# Editing a nanobody against a GIY-YIG nuclease family protein

The target is a GIY-YIG nuclease family protein, possibly a single domain of it: MAYVYILRCRDGTYYTGYTTDLERRVKEHNRGTAARYTRGRTPVELVYFEECSSRELAMQREAAIKRLNRRQKESLIRKGYPSGSR

The binder starts as this 119-residue nanobody: QVQLQESGGGLVQPGGSLRLSCAASGFTFRIIAMSWVRQAPGEGREWVSTIYPISGATYYADSVKGRFTIARDNVKNTLYLLMDSLKSDDTAVYYCARLAFGPSLKRYWGQGTQVTVSS

Modelled complex:
Amino acid sequence: MAYVYILRCRDGTYYTGYTTDLERRVKEHNRGTAARYTRGRTPVELVYFEECSSRELAMQREAAIKRLNRRQKESLIRKGYPSGSR
Amino acid sequence: QVQLQESGGGLVQPGGSLRLSCAASGFTFRIIAMSWVRQAPGEGREWVSTIYPISGATYYADSVKGRFTIARDNVKNTLYLLMDSLKSDDTAVYYCARLAFGPSLKRYWGQGTQVTVSS
């Protein structure tokens, strides 16, 4: 089981990644030991995630999400809210 | 296994107040955003509010903004909704939900708690 995820950084920017352990990875980002981009932008907060059945699918999905502009990412994040709009 | 259990619903007069609680287990509550949704008779589910655990940021539907307050206790793994100035339009079953995945959303819902606002 793998996850693709979006973090919101302290400066309001977004970071996309994948992991097999969401809790560990969020902690690593907040400790400044996960990625150079987020190291200077803590605290970061998990705002979106998806389960993927394989690492390969998670990597493909991560690449797709990284190509989204800010407005598209925000739309994706909002779709994760448990609403009747789906 | 994810479990969400709502409580605190009841019958209240217009203008009244209620506090809903949701006990959560089976996932890492302290890193995951939580929401309240509601469903009135014969209608679809309506998003009410969301709270993020780290920043504490809160978001509200326009229909409840200024009247409802969402809160969380990351030590007790409990989500709250404080509802003030209740109106008949607030009558619904209220559900606690954790952040859902998209685009193939997996949603985890509680059993719901009934809130009835009647004169």

The site on the target spans a helix carrying Leu22 and Glu23, a strand from Glu45 to Glu50, and a stretch near the C-terminus around Gly80, Tyr81 and Pro82. Numbering is sequential along each chain, not by an antibody scheme. Every structure and effect on binding described here comes from computation rather than experiment. Each mutant is built on and compared with the incumbent, the best design so far.

## Threonine 28 to tyrosine

The binder's Thr28, in CDR1, rests against the target's Glu23. If we introduce tyrosine, should we expect an improvement?

No, expect no meaningful change. Tyr28 still meets Glu23, and the binder's Ile31 now reaches the target's Val26, but the ring seems to offer no net advantage. Threonine stays.

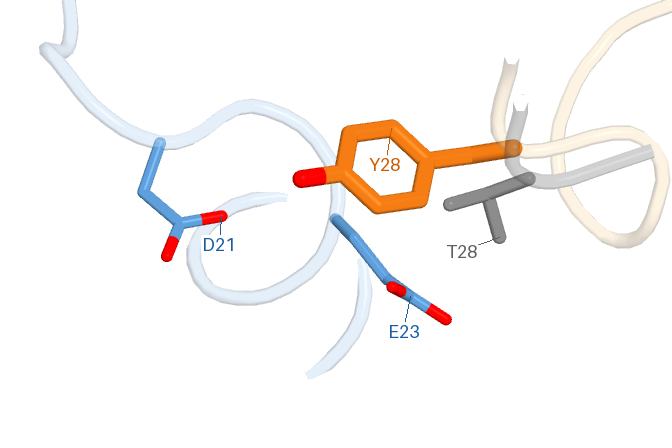
Threonine 28 to tyrosine near Asp21 and Glu23, with the old side chain gray, the new one orange and target residues blue. In every panel, a dashed line is a polar contact in that particular model; the text goes by what most predictions agree on, which may be fewer bonds.

## Isoleucine 31 to glycine

Ile31 in CDR1 lies against the target's Leu22 and Glu23. What binding outcome should we expect from glycine?

Binding is likely to be severely impaired, and no reliable pose emerges. Removing the side chain probably strips away hydrophobic contact with the helix and loosens the loop.

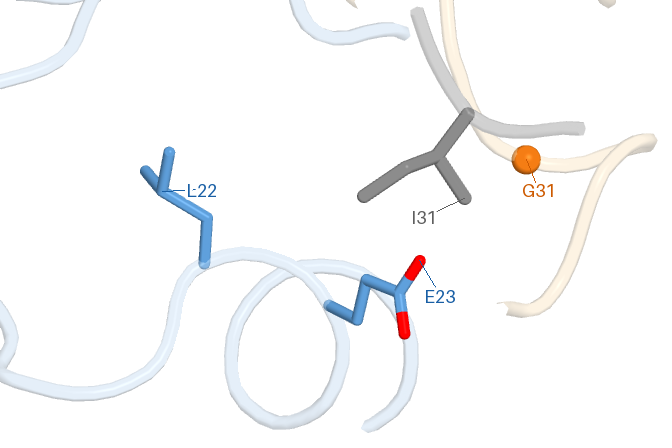
Isoleucine 31 to glycine, beside the target's Leu22 and Glu23.

## Leucine 105 to glycine

Leu105 in CDR3 has no consistent contact with the target. True or false: a glycine mutant would outperform the incumbent?

False, the two are predicted to tie. Glycine makes no lasting contact either, so there is apparently little to lose here. Leucine stays.

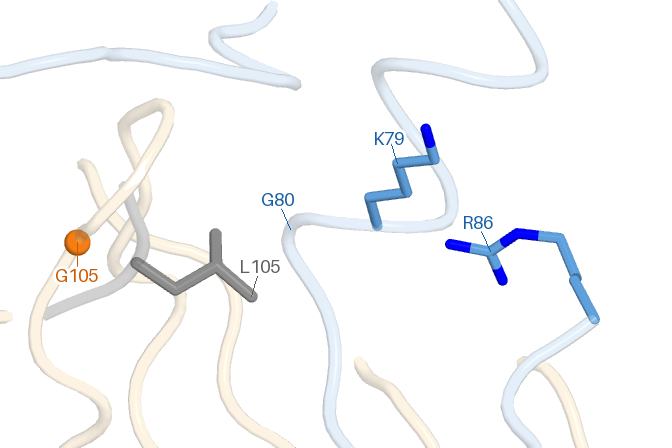
Leucine 105 to glycine, with the target's Lys79, Gly80 and Arg86.

## Serine 55 to lysine

Ser55 in CDR2 hydrogen-bonds to the target's Glu45 through both backbone and side chain. Is binding weaker or stronger with lysine?

Weaker, by prediction, with no dependable pose. Although lysine's charge complements glutamate, its long side chain may not fit where a small hydroxyl bonds at close range.

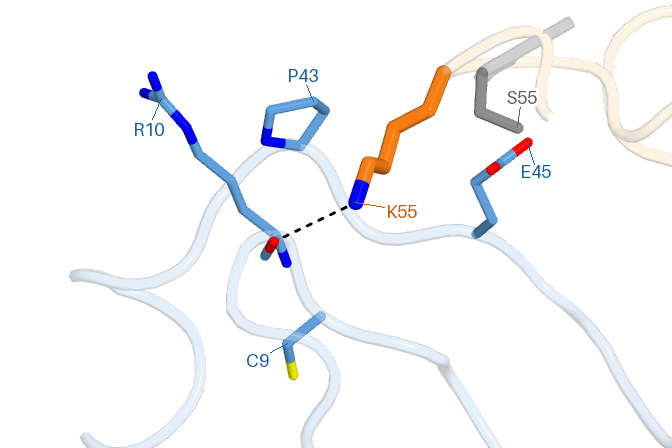
Serine 55 to lysine, near the target's Arg10, Pro43 and Glu45.

## Tyrosine 52 to leucine

Tyr52 in CDR2 touches the target's Glu45 and Val47 and hydrogen-bonds to its Tyr81. Should we expect leucine to improve the binder?

No, expect a decline. The mutant cannot be placed with confidence. Leucine has no polar group, which this partly charged patch may require.

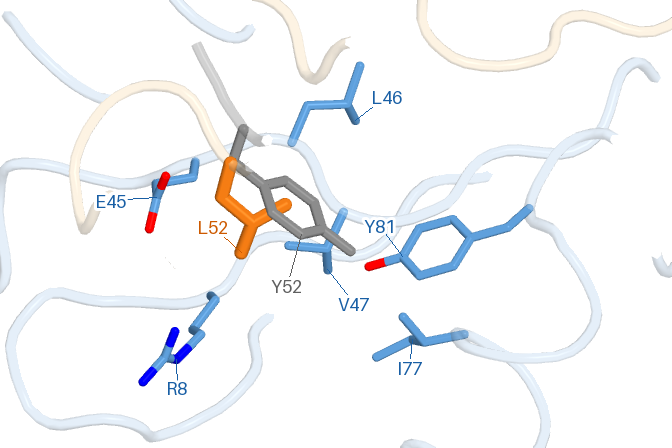
Tyrosine 52 to leucine, among the target's Arg8, Glu45, Val47 and Tyr81.

## Isoleucine 31 to histidine

The binder's Ile31 offers a branched hydrocarbon to the target's Leu22 and Glu23. How should histidine compare?

Binding is likely impaired, and the pose is uncertain. A flat, polar ring is probably a poor substitute for aliphatic contact with this helix.

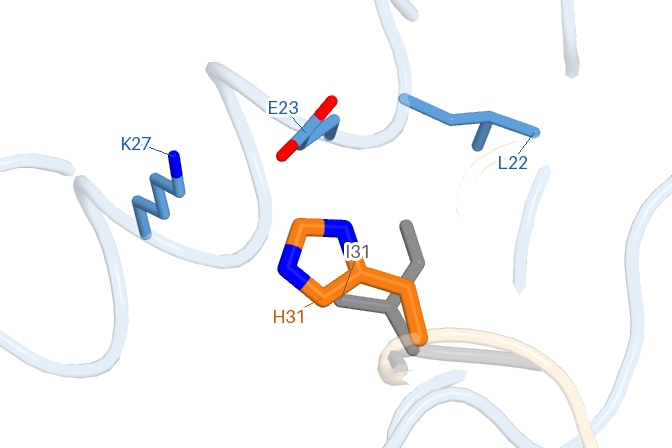
Isoleucine 31 to histidine, overlaid on the incumbent's pose beside the target's Leu22, Glu23 and Lys27.

## Isoleucine 31 to valine

Valine trims one carbon from the same side chain facing the target's Leu22 and Glu23. True or false: this mutant would beat the incumbent?

False, a tie is expected. Val31 touches the target's Glu23 and Val26, while some CDR3 contacts shift. Taken with glycine and histidine, this suggests that a branched hydrophobic group is what matters. Isoleucine stays.

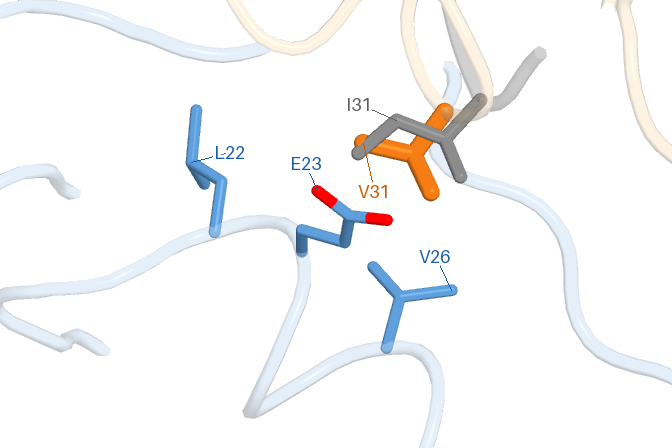
Isoleucine 31 to valine, with the target's Leu22, Glu23 and Val26.

## Threonine 28 to proline

The binder's Thr28 leans on the target's Glu23. Is binding weaker or stronger with proline?

It is predicted to be stronger, and this mutant becomes the incumbent. Pro28 keeps the Glu23 contact, and the binder's Ile31 adds the target's Val26. Tyrosine brings that same addition without benefit, so contacts alone do not explain the gain. Proline may stiffen CDR1 in a suitable shape.

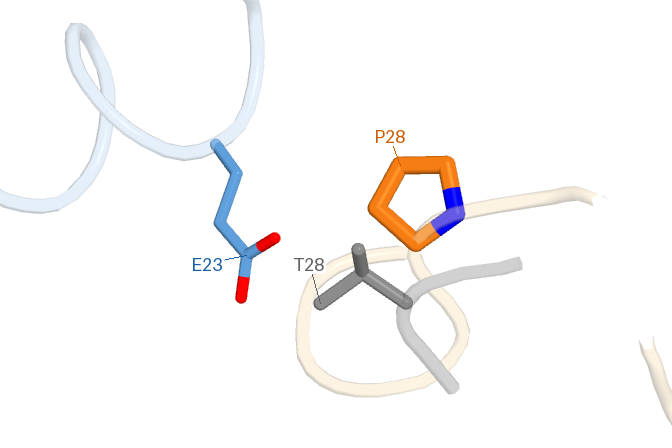
Threonine 28 to proline, beside the target's Glu23.

## Tyrosine 52 to glutamate

The binder's Tyr52 contacts the target's Glu45 and Val47 and bonds to its Tyr81. If we introduce glutamate, should the binder improve?

Yes, improvement is expected, and the edit is carried forward. Glu52 forms a salt bridge with the target's Arg8, though it sits against the like-charged Glu45. The binder's Gly102 also gains a backbone hydrogen bond to the target's Phe49. The charge pairing, which leucine cannot supply, plausibly outweighs both the repulsion and the lost tyrosine contacts.

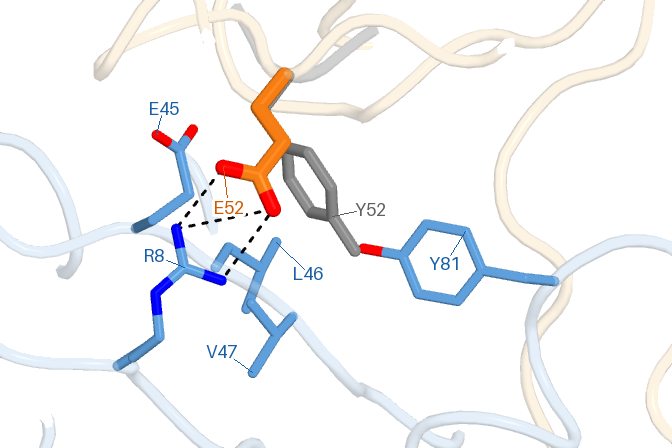
Tyrosine 52 to glutamate, among the target's Arg8, Glu45, Val47 and Tyr81.

## Arginine 107 to proline

Arg107 in CDR3 hydrogen-bonds to the target's backbone at Gly80 and Tyr81 and touches its Pro82. What outcome should proline bring?

Binding is likely impaired. Pro107 makes no steady contact, and the bond between the binder's Gly102 and the target's Phe49 disappears. Proline cannot donate arginine's hydrogen bonds and may also distort CDR3.

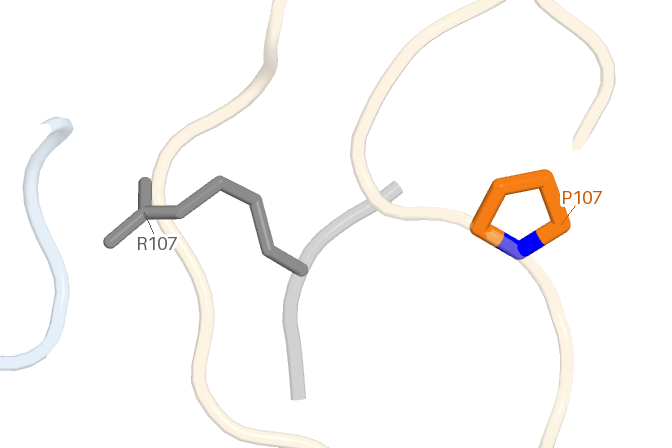
Arginine 107 to proline, with the incumbent overlaid on the mutant's pose.

## Phenylalanine 101 to glycine

Phe101 in CDR3 lies along the target's Phe49, Glu50 and Glu51. True or false: glycine would outperform it?

True, according to the prediction, and this mutant takes over as incumbent. Gly101 only grazes the target, but the binder's Arg98 now meets Phe49, its Leu99 meets Val47, and its Arg107 bonds to the backbone of Lys79. Losing the ring may let the rest of the loop settle closer.

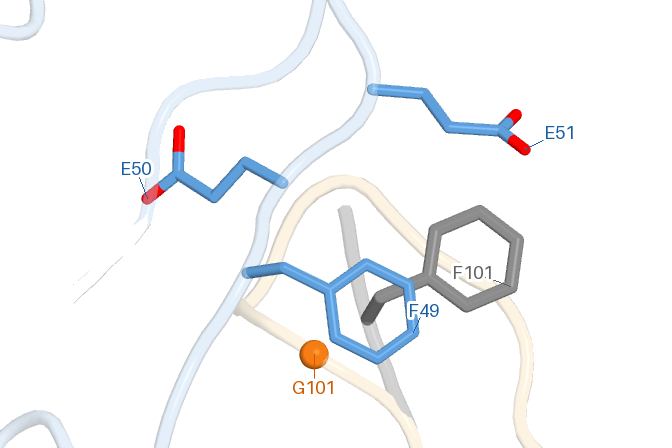
Phenylalanine 101 to glycine, with the target's Phe49, Glu50 and Glu51.

## Serine 55 to threonine

The binder's Ser55 holds the target's Glu45 through hydrogen bonds. Is binding weaker or stronger with threonine?

Neither, as modelled. Thr55 preserves those bonds, suggesting that a small hydroxyl side chain suffices and the extra methyl adds little. Serine stays.

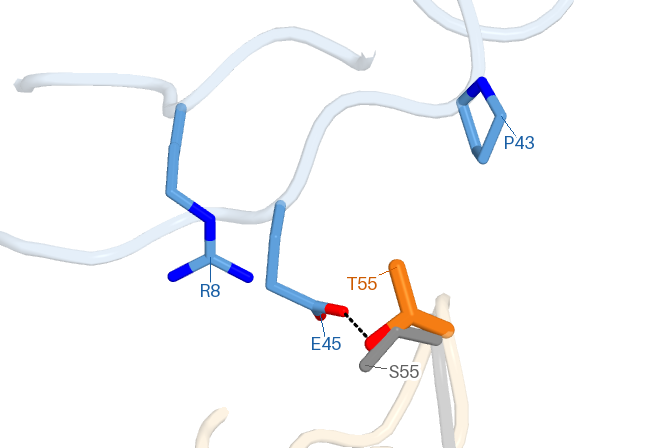
Serine 55 to threonine, near the target's Arg8, Pro43 and Glu45.

## Leucine 99 to tryptophan

Leu99 in CDR3 nestles among the target's Val47, Phe49, Gly80 and Tyr81. Should we expect tryptophan to improve on it?

No, expect a steep decline. Trp99 keeps those neighbours, adds the target's Tyr48 and bonds to its Gly80 backbone. However, the binder's Val37, Trp47 and Gly102 lose their respective contacts with Pro82, Ser85 and Phe49. The bulky ring probably wedges other parts of the interface apart.

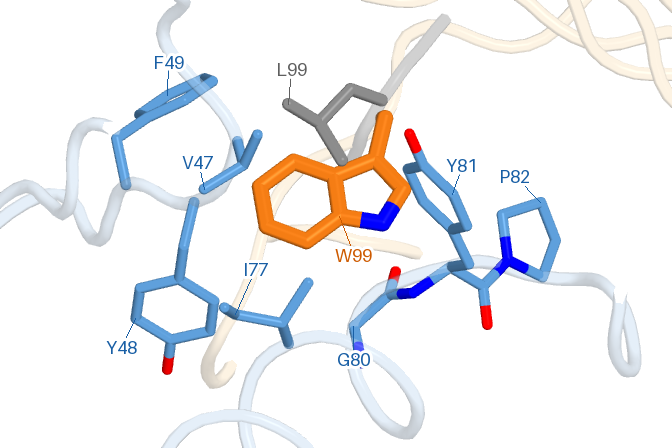
Leucine 99 to tryptophan, among the target's Val47, Tyr48, Phe49, Gly80 and Tyr81.

## Glycine 101 to lysine

The binder's Gly101 brushes the target's Tyr48, Phe49, Lys79 and Gly80. How should lysine compare?

Binding is likely to be much poorer, and no convincing pose appears. As with phenylalanine, bulk may obstruct the loop, and a positive charge near the target's Lys79 could compound the problem.

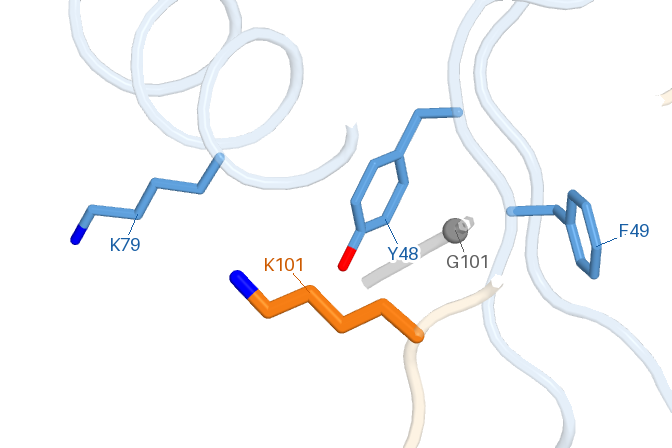
Glycine 101 to lysine, beside the target's Tyr48, Phe49 and Lys79.

## Proline 53 to alanine

Pro53 in CDR2 makes only glancing contact with the target's Glu45. True or false: an alanine mutant would beat the incumbent?

True, it is predicted to, and the edit is kept. Ala53 bonds to Glu45 through its backbone, although the binder's Ser55 loses its side-chain bond there. In CDR3, Ala100 and Leu105 gain packing against the target's Gly80 and Tyr48. The likely advantage is alanine's backbone NH, a donor that proline lacks.

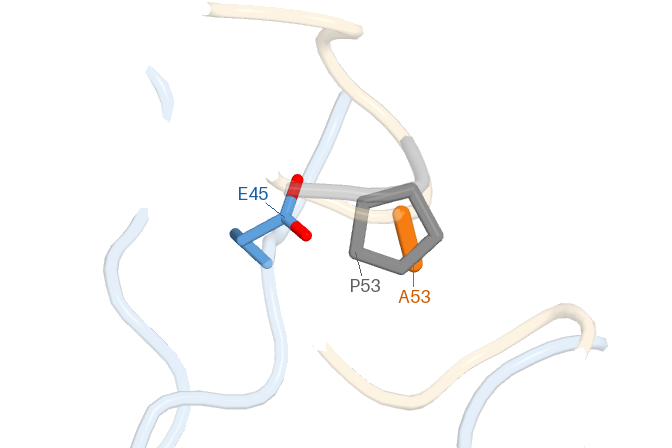
Proline 53 to alanine, beside the target's Glu45.

## Threonine 50 to serine

Thr50 in CDR2 sits against the target's Tyr81. Is binding weaker or stronger with serine?

Neither is expected. Ser50 just skims the target's Tyr81 and Ser85, so the lost methyl seems to contribute little. The incumbent stands.

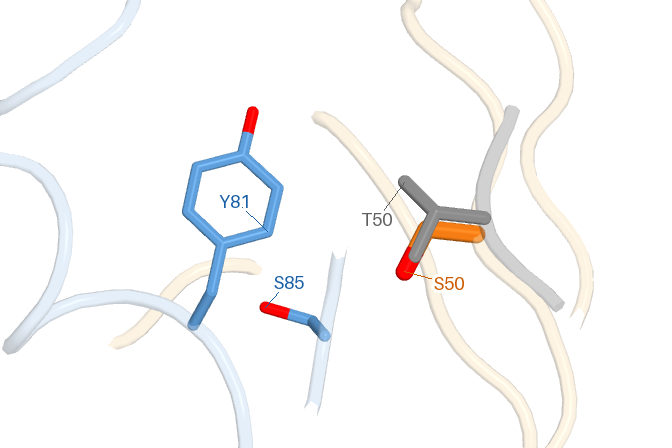
Threonine 50 to serine, with the target's Tyr81 and Ser85.

## The resulting design

The best design overall combines threonine 28 to proline, tyrosine 52 to glutamate, phenylalanine 101 to glycine and proline 53 to alanine. It has a confidently modelled interface and is predicted to bind far better than the starting nanobody.

Its sequence is: QVQLQESGGGLVQPGGSLRLSCAASGFPFRIIAMSWVRQAPGEGREWVSTIEAISGATYYADSVKGRFTIARDNVKNTLYLLMDSLKSDDTAVYYCARLAGGPSLKRYWGQGTQVTVSS

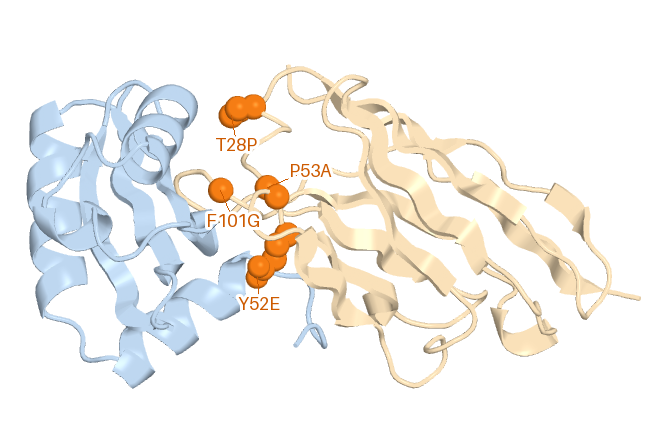
The final complex, with the target pale blue, the binder pale orange and the changed side chains as orange spheres.

## What this target wants

Against the target's helix, the predictions favor proline at binder position 28 and a branched hydrophobic residue at 31. In CDR2, they favor glutamate at 52 to pair with the target's Arg8, backbone donors at 53 to 55 around its Glu45, and serine or threonine at 55. In CDR3, they favor leucine at 99 for the hydrophobic patch, glycine at 101, and arginine at 107 to reach the target's backbone from Lys79 to Tyr81.

They disfavor glycine or histidine at binder position 31, leucine at 52, lysine at 55, proline at 53 or 107, and added bulk at 99 or 101. A side chain with more contacts of its own can still leave the whole interface worse off.